# Designing a minibinder for 2-hydroxychromene-2-carboxylate isomerase

The target is a bacterial 2-hydroxychromene-2-carboxylate isomerase.

Target sequence: MLKLEFWFEFASPYSYLAAVRIGDLGRAAGVEVVWRPFILGPIFADRGWTTSPFNLYPDKGQYMWRDVEREAEHQGVPFERPSIFPVRSVLAARVALLGVEEGFVEGFAREAFRAHFVRDEDLGSEEVIDSTLAAIGLEGSTVRARACGPAMKDKLRESVDRARSLGIFGAPSFVVGRELFWGNDRLERAIEFALSQRDVSG

Starting binder sequence: MLTREEAKKIFFEALDELGLGFFVQIEFDDSGELDLYVAPEERERLKEALSEIYEEAESEEEAKRRARELFEAFRRR

Computed backbone of the complex, before any changes:
């Protein structure tokens, strides 16, 4: 099966826009979407950044929020600018990583993104995470506890270190083999690239 | 002497007050050990410093003051 790695950050509005559509697009194209939860904040901190570029440069931030709104309208999906930006995302990412192993990552990620970018809920809150898990039919606090338990202890750190090694500098990012595509507007290009590799991989 | 939950709350408050909550994300694992996502070269230094605060502080106010000082030094880098 042709594979496309989807590296996403729950604090990223463009990751939300990609997450809403990438599952259906991958299935329609015959490309397996490999969901790769990570957190972008530590990667920004590597460069000495202790605020978002969009908060540091107000004109770019204003442009980004308007651009996200336009793109959400174009895609026909709901979007509300969150009151907390960027949100603390480690807890959601840990749960999503358990979801990769247990088969609920797509459902959880879509619901968590909706909680944040449609309902303005704080993904740093255990209550919000538990409600999000409950909305997809899981026992919230029990699943959250496993995601933070010894079996999962190193997984998010390993994911962030892997993102570093791949040269990921933003979210969403799409990885096909050694090729990196960055941005929601590169999703279809990444799928096209994955399909072009069918003839080579054989 | 702080509990794990008290320390976590205080460290989160210090980070949030400094605007660092997205950039310096911390957790306690089930064994009570601090887990950090900063770059590897800073990971052990920050872990040790935070552990010292957690183990030594005699009050929540002392712990928060020391945590803020530590995180402010990190921000200045």
């Amino acid at each position: 099966m042709l594979k496309l790695e989807f590296w996403f950050e729950f604090a990223s509005p463009y990751s939300y826009l990609a997450a809403v559509r990438i599952g259906d697009l991958g299935r329609a194209a015959g490309v397996e979407v490999v969901w790769r939860p990570f957190i972008l904040g530590p990667i920004f901190a590597d460069r000495g950044w202790t605020t978002s570029p969009f908060n540091l440069y107000p004109d770019k931030g204003q442009y980004m929020w308007r651009d996200v709104e336009r793109e959400a309208e174009h895609q026909g999906v709901p979007f509300e600018r969150p009151s907390i930006f960027p949100v603390r995302s480690v807890l959601a990412a840990r749960v999503a990583l358990l979801g990769v192993e247990e088969g609920f990552v797509e459902g959880f990620a879509r619901e968590a993104f909706r909680a944040h970018f449609v309902r303005d809920e704080d993904l740093g809150s255990e209550e919000v995470i538990d409600s999000t898990l409950a909305a997809i039919g899981l026992e919230g606090s029990t699943v959250r506890a496993r995601a933070c338990g010894p079996a999962m202890k190193d997984k998010l750190r390993e994911s962030v270190d892997r993102a570093r090694s791949l040269g990921i500098f933003g979210a969403p990012s799409f990885v096909v083999g050694r090729e990196l595509f960055w941005g929601n507007d590169r999703l279809e290009r990444a799928i096209e690239f994955a399909l072009s590799q069918r003839d080579v991989s054989g | 002497m702080l509990t794990r939950e008290e320390a976590k709350k205080i460290f989160f408050e210090a980070l949030d007050e400094l605007g660092l909550g997205f950039f310096v994300q911390i957790e306690f694992d089930d064994s009570g050990e601090l887990d950090l996502y900063v770059a590897p070269e800073e990971r052990e230094r920050l872990k040790e410093a935070l552990s010292e605060i957690y183990e030594e502080a005699e009050s929540e106010e002392e712990a928060k003051r020391r945590a803020r000082e530590l995180f402010e030094a990190f921000r200045r880098r």

All structures and binding effects here are computed rather than measured, so they may be mistaken.

## The binder's loops, strands and helices

What does Phe23→Trp + Gln25→Glu + Glu33→Phe + Arg43→Ser do to the starting binder? These positions lie in a loop, the first strand, the second strand and the second helix, respectively. Their contacts are unknown because the binder has no reliable placement on the target. Predicted binding is reduced. The mutant cannot be placed either, and no single change can be blamed.

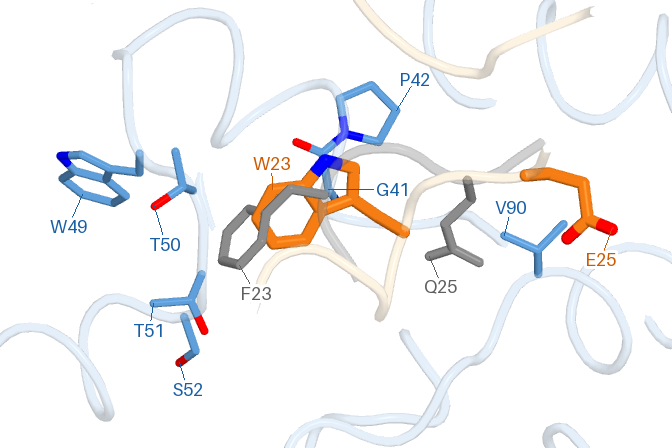
Phe23→Trp + Gln25→Glu near target Gly41, Thr50 and Val90, with old side chains in gray, new ones in orange and target residues in blue. The close-ups each come from a single predicted structure, whose polar contacts are dashed; a bond that most other predictions lack is treated as absent in the text.

How does Phe12→Lys fare? It trades an aromatic ring with no known partner for a positive charge in the binder's first helix. The modelled interaction gets weaker. With no dependable pose before or after, contacts cannot explain why.

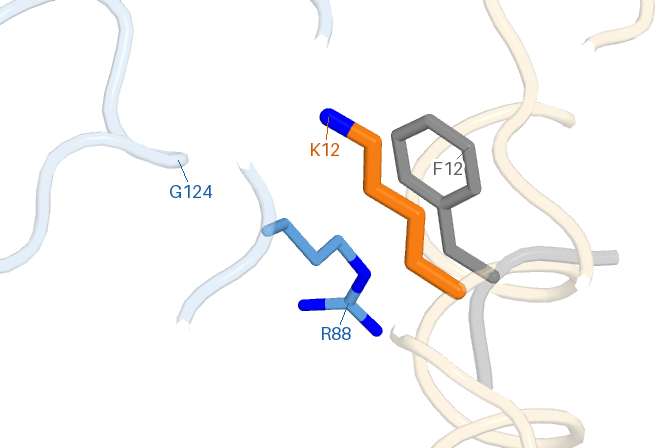
Phe12→Lys with target Arg88 and Gly124.

What follows from Val38→Ile? This loop residue, just after the binder's second strand, has no established contacts. Predicted binding is essentially unchanged. The position of the binder remains uncertain, and a slightly larger hydrophobic side chain seems to offer nothing.

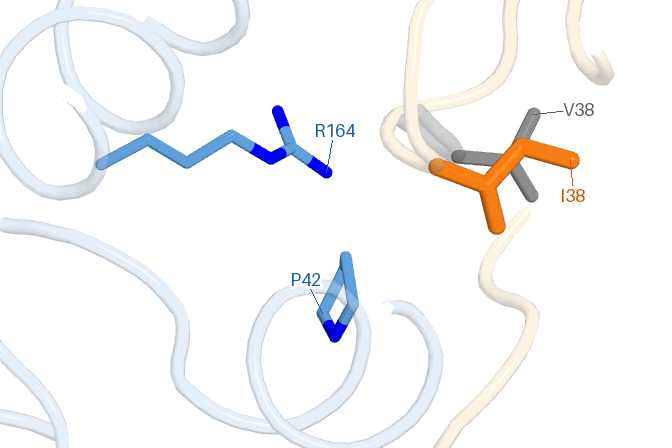
Val38→Ile with target Pro42 and Arg164.

What about Asp30→Lys + Glu33→His + Ala39→Leu + Arg43→Ile? The changes span two loops, the second strand and the second helix of the still unplaced binder. Together they are predicted to diminish binding. No convincing pose emerges to show a cause, so the starting sequence remains the best design so far.

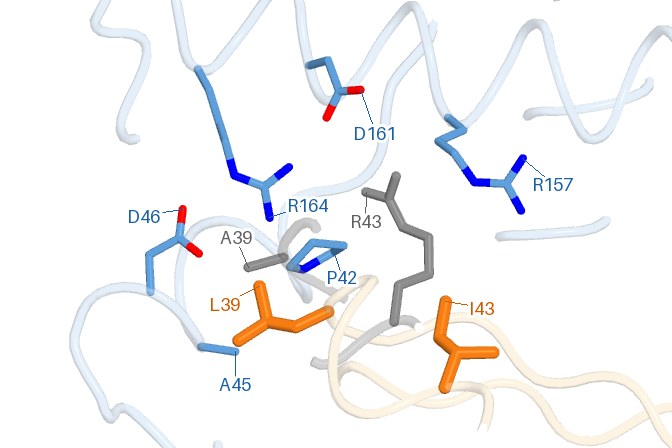
Ala39→Leu + Arg43→Ile with target Ala45, Asp46, Arg157 and Arg164.

What is the effect of Phe23→Val? It shrinks a hydrophobic side chain, so far without defined contacts, in the loop before the binder's first strand. Predicted binding is improved, and the change is carried forward. The binder now takes a definite pose, with Val23 resting against target Gly41 and Thr50. Glycine has no side chain, so a compact valine can probably settle close to the target's backbone where a ring would fit less easily.

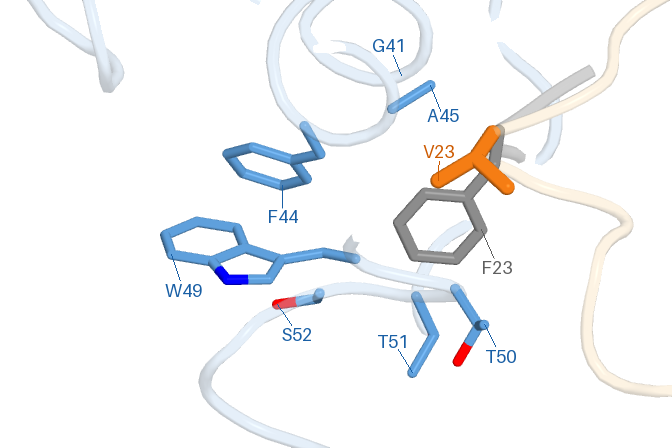
Phe23→Val with target Gly41, Ala45 and Thr50.

How does the new best design respond to Gln25→Met? In the binder's first strand, Gln25 hydrogen-bonds to the backbone of target Ser89 and Val90 and also leans on Val90. The modelled interaction weakens, and the pose becomes uncertain again. Methionine is similar in length but lacks the amide, so those hydrogen bonds may help to steady the binder at this stage.

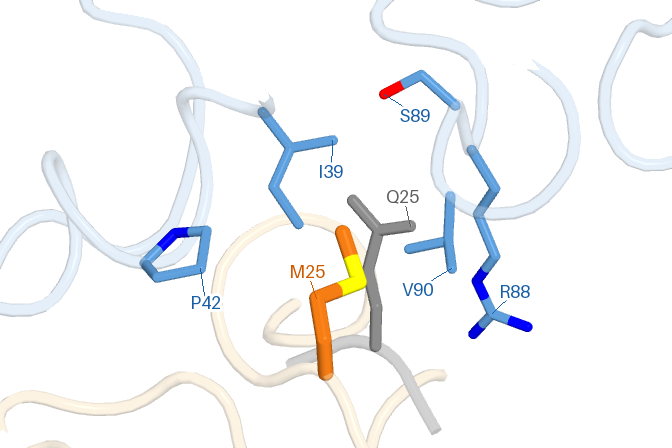
Gln25→Met with target Arg88, Ser89 and Val90.

Does Arg77→Gln make a difference? The binder's last residue has no lasting contact with the target. Predicted binding stays about the same. Glutamine finds no partner either, which suggests that this charge matters little here.

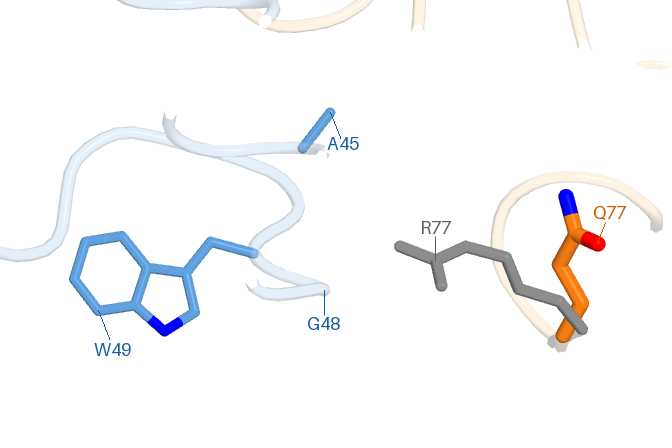
Arg77→Gln with target Ala45, Gly48 and Trp49.

What happens with Val38→Thr? Binder Val38 makes no persistent contact, and the change swaps one of its methyl groups for a hydroxyl. The modelled interaction gets much stronger, and this mutant becomes the best design so far.

Thr38 itself only grazes target Pro42, Ala45 and Arg164. Around it, however, binder Val23 and Ala39 now press on target Ala45, and binder Tyr37 meets target Arg157. A small polar side chain may suit this partly exposed spot and let the loop seat more closely. That would fit the lack of effect from isoleucine, although it was tried on an unplaced binder.

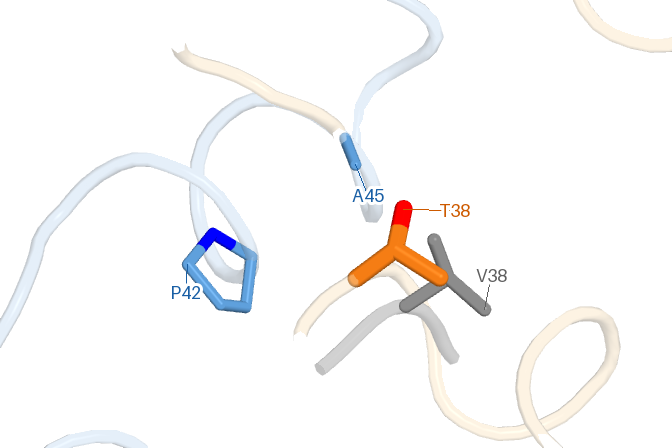
Val38→Thr with target Pro42 and Ala45.

## Around the target's Arg157 and Val90

Where does Leu36→Val lead? Leu36 sits in the binder's second strand without a regular target partner. Predicted binding is about level, and the change is not kept. Val36 also stays clear of the target. Binder Asp29 gains a salt bridge to target Lys153 while binder Tyr37 loses its packing on target Arg157, and the two shifts may cancel.

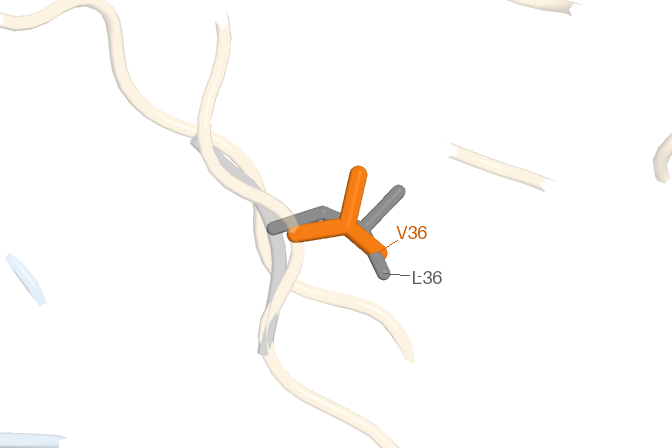
Leu36→Val, with no target residue near enough to be drawn.

What comes of reversing a charge with Arg43→Glu? Arg43, in the binder's second helix, lies against target Arg157, putting like charges close together. The modelled interaction is much the same, so Arg43 stays.

Glu43 does form a salt bridge with target Arg157. Binder Asp29 and Asp35 also reach target Lys153, and binder Gln25 adds a hydrogen bond to target Ser89. These contacts do not explain the flat result, though exposed charge pairs often yield little because water already solvates both partners well.

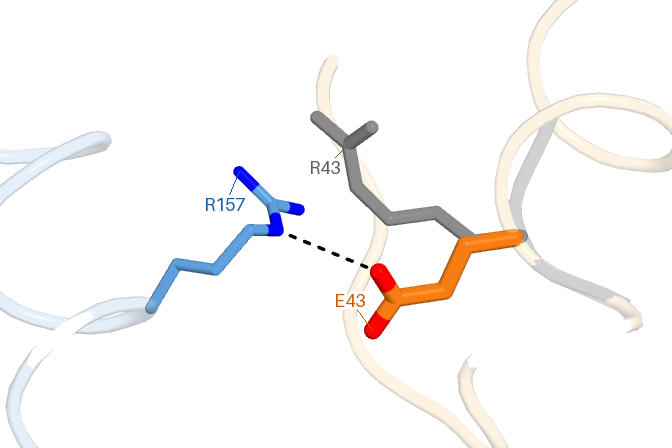
Arg43→Glu with target Arg157.

What does removing a side chain with Gln25→Gly do? Binder Gln25 now lies against target Arg88 and Val90 and still bonds to the backbone of Ser89 and Val90. Predicted binding is roughly unchanged, and glycine is not adopted. It retains only a glancing contact with target Val90. Given the earlier methionine result, the interface may depend less on this amide now that Thr38 is present, or methionine may have had a drawback of its own.

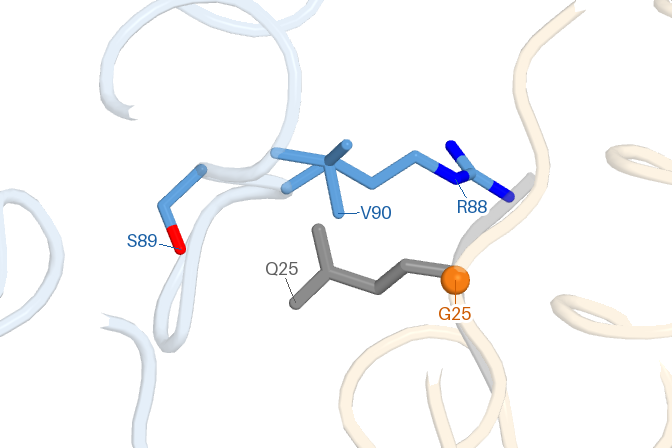
Gln25→Gly with target Arg88, Ser89 and Val90.

## Around the target's Ala45 and Thr50, and the binder's first helix

How does Arg4→Pro + Glu6→Gln + Pro40→Lys + Arg75→Lys turn out? Arg4 and Glu6, in the binder's first helix, make no steady contact. Pro40 in its second helix rests on target Arg164, and Arg75 in its third rests on target Thr50. The combination is predicted to boost binding, and all four changes are carried forward.

Pro4 and Gln6 remain off the interface, Lys75 keeps the Thr50 contact, and the backbone of Lys40 hydrogen-bonds to target Asp46. Binder Glu27 moves from packing on target Arg94 to a salt bridge with it, and away from the like charge of target Glu126. Binder Asp30 loses a backbone bond to target Cys148. Replacing proline frees a backbone NH, which plausibly allows the Asp46 bond, but no change can be credited alone.

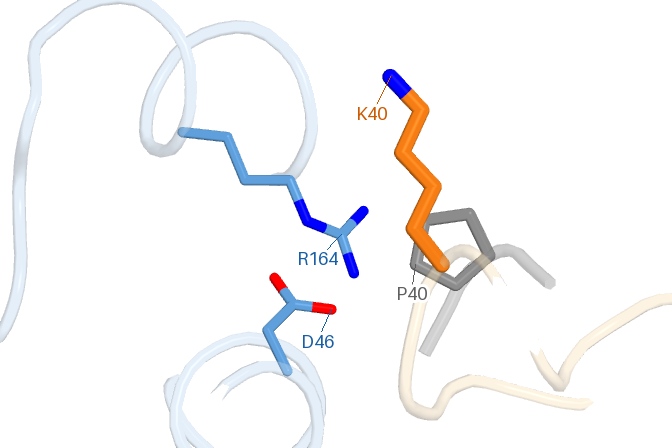
Pro40→Lys with target Asp46 and Arg164.

What is the result of Val23→Ala + Gln25→Tyr + Asp30→Leu + Arg77→Glu? Binder Val23 covers target Gly41, Ala45 and Thr50, and Gln25 holds its contacts with target Arg88, Ser89 and Val90. Binder Asp30 brushes target Gly149, while Arg77 now bonds to the backbone of target Ala45. Predicted binding is reduced.

Ala23 reaches only Thr50, Tyr25 keeps the packing without the hydrogen bonds, Leu30 skims target Pro150, and Glu77 loses contact. Binder Phe12 also gives up its backbone bond to target Arg88, and binder Tyr37 leaves target Val90. Alanine may be too small for position 23, but the other changes could share the blame.

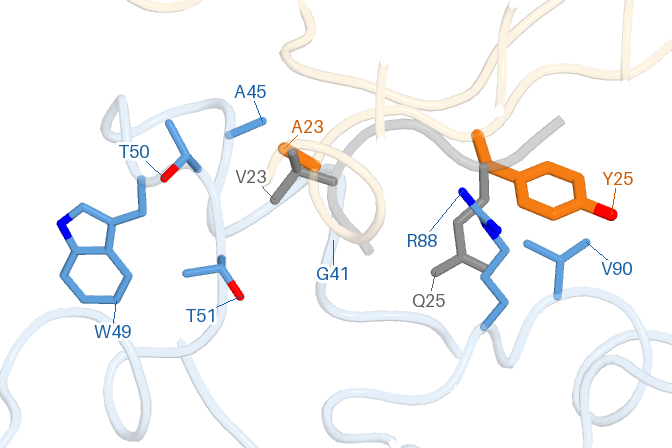
Val23→Ala + Gln25→Tyr with target Gly41, Ala45, Thr50, Arg88 and Val90.

Does Glu5→Lys matter? Glu5, early in the binder's first helix, has no stable target contact. The modelled interaction holds about steady, and the change is set aside. Lys5 is likewise out of reach, which probably explains this. Binder Glu27 trades its salt bridge with target Arg94 for packing and nears target Glu126, while binder Asp30 regains its bond to target Cys148.

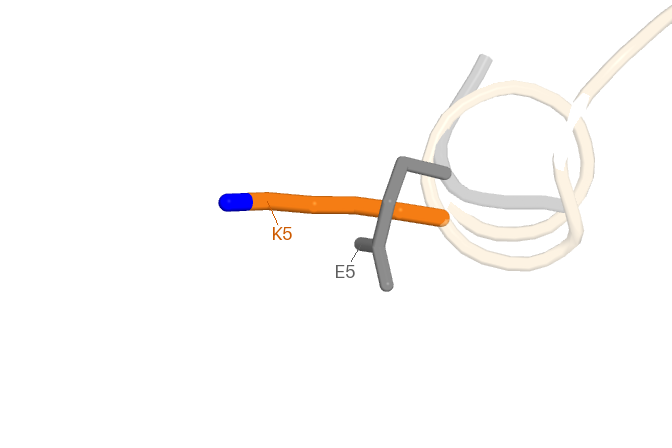
Glu5→Lys, with no target residue close enough to show.

What does Phe12→Asp + Phe22→Pro + Ala39→Ser + Arg43→Glu bring? Binder Phe12 packs against target Arg88 and bonds to it through its backbone. The loop residue Phe22 nestles among target Glu9, Ala11, Leu40, Gly41, Phe44 and Pro86. Binder Ala39 touches target Ala45, and Arg43 adjoins target Arg157. Predicted binding is about unchanged, so the mutant is not retained.

Pro22 touches only target Thr51 and Pro86, binder Val23 loses target Gly41, and binder Glu27 loses its salt bridge. Ser39 stays on Ala45, while Asp12 and Glu43 add salt bridges to Arg88 and Arg157, respectively. The new charge pairs may offset the lost packing, so this does not show that Phe22 is dispensable.

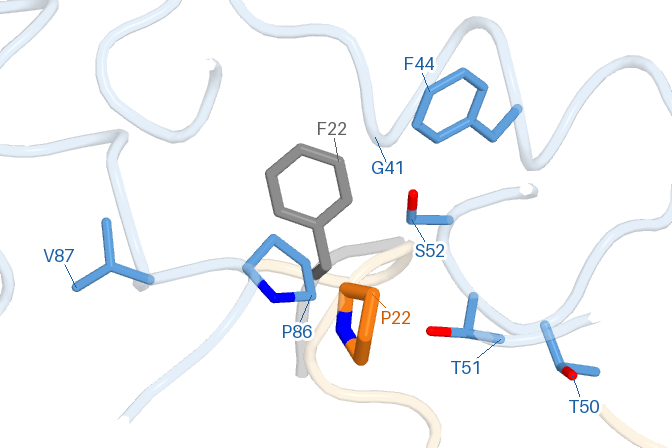
Phe22→Pro with target Gly41, Phe44, Thr51 and Pro86.

## The binder's strands

How does Leu36→Val behave in the best design so far? Here the backbone of binder Leu36 hydrogen-bonds to target Arg157. Predicted binding again shows no clear change, and leucine stays. The bond disappears, along with the contacts of binder Asp35 and Tyr37 to Arg157 and the salt bridge of binder Glu27. A new backbone bond from binder Phe28 to target Arg94 may partly compensate.

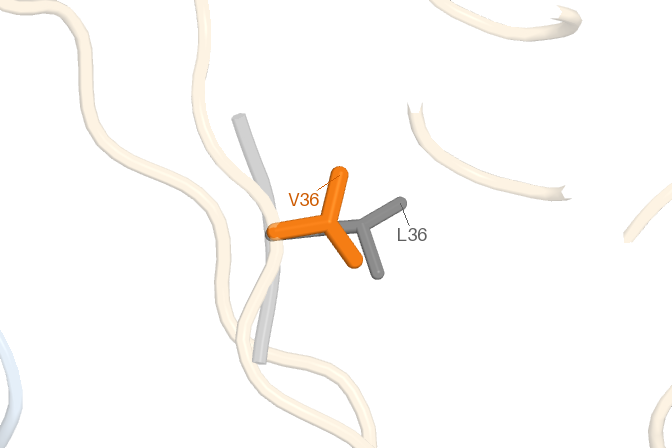
Leu36→Val, with no target residue within drawing range.

And what does Gln25→Tyr do alone? Binder Gln25 packs on target Arg88 and Val90 and bonds to the backbone of Ser89 and Val90. The modelled interaction is about as strong as before, and the change is not kept.

The ring preserves the packing but not the hydrogen bonds, and binder Phe12 loses its bond to target Arg88. Binder Glu27 and Tyr37 both gain contacts with target Lys153. Tyrosine alone therefore seems insufficient to explain the decline of the earlier mutant that combined it with Ala23, Leu30 and Glu77.

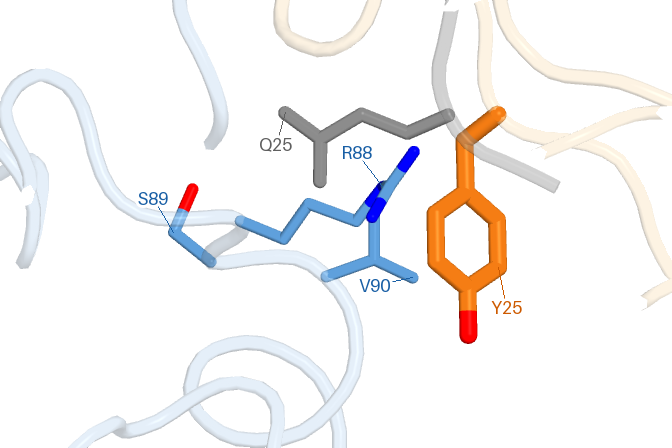
Gln25→Tyr with target Arg88, Ser89 and Val90.

## The whole interface

The best design overall carries Arg4→Pro + Glu6→Gln + Phe23→Val + Val38→Thr + Pro40→Lys + Arg75→Lys. Its predicted binding is greatly improved over the start, and its interface is modelled with confidence.

Final binder sequence: MLTPEQAKKIFFEALDELGLGFVVQIEFDDSGELDLYTAKEERERLKEALSEIYEEAESEEEAKRRARELFEAFKRR

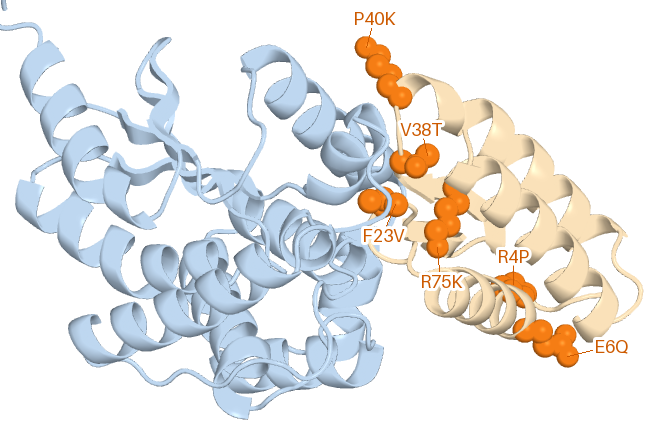
The final complex, with the target in pale blue, the binder in pale orange and side chains that differ from the start as orange spheres.

The predictions favor close packing on the target surface around Gly41, Ala45 and Thr50. The clearest preferences are a compact hydrophobic valine at binder position 23 and a small polar threonine at 38, whose backbone bonds to target Arg164 in the final design. Binder Ala39 and Lys75 add packing, and Lys40 offers a backbone bond to target Asp46, though none is tested alone.

Aromatic side chains make the broadest modelled contacts. Binder Phe22 occupies the patch around target Leu40, Phe44 and Pro86. Binder Tyr37 lies against target Ile39, Val90, Leu156 and Arg157 and hydrogen-bonds to Arg94. Around them, binder Asp16, Glu27 and Asp35 pair with target Arg88, Arg94 and Arg157, respectively, and binder Lys8 pairs with target Glu126. These roles are inferred from the structure, and adding a salt bridge at binder position 43 brings no predicted gain.

The predictions argue against phenylalanine at binder position 23 and, less certainly, tryptophan or alanine there. They also favor avoiding valine at 38 and, on evidence from earlier designs, lysine at 12 and methionine at 25. Once the surrounding interface is established, position 25 tolerates glycine or tyrosine, but neither is predicted to improve on glutamine.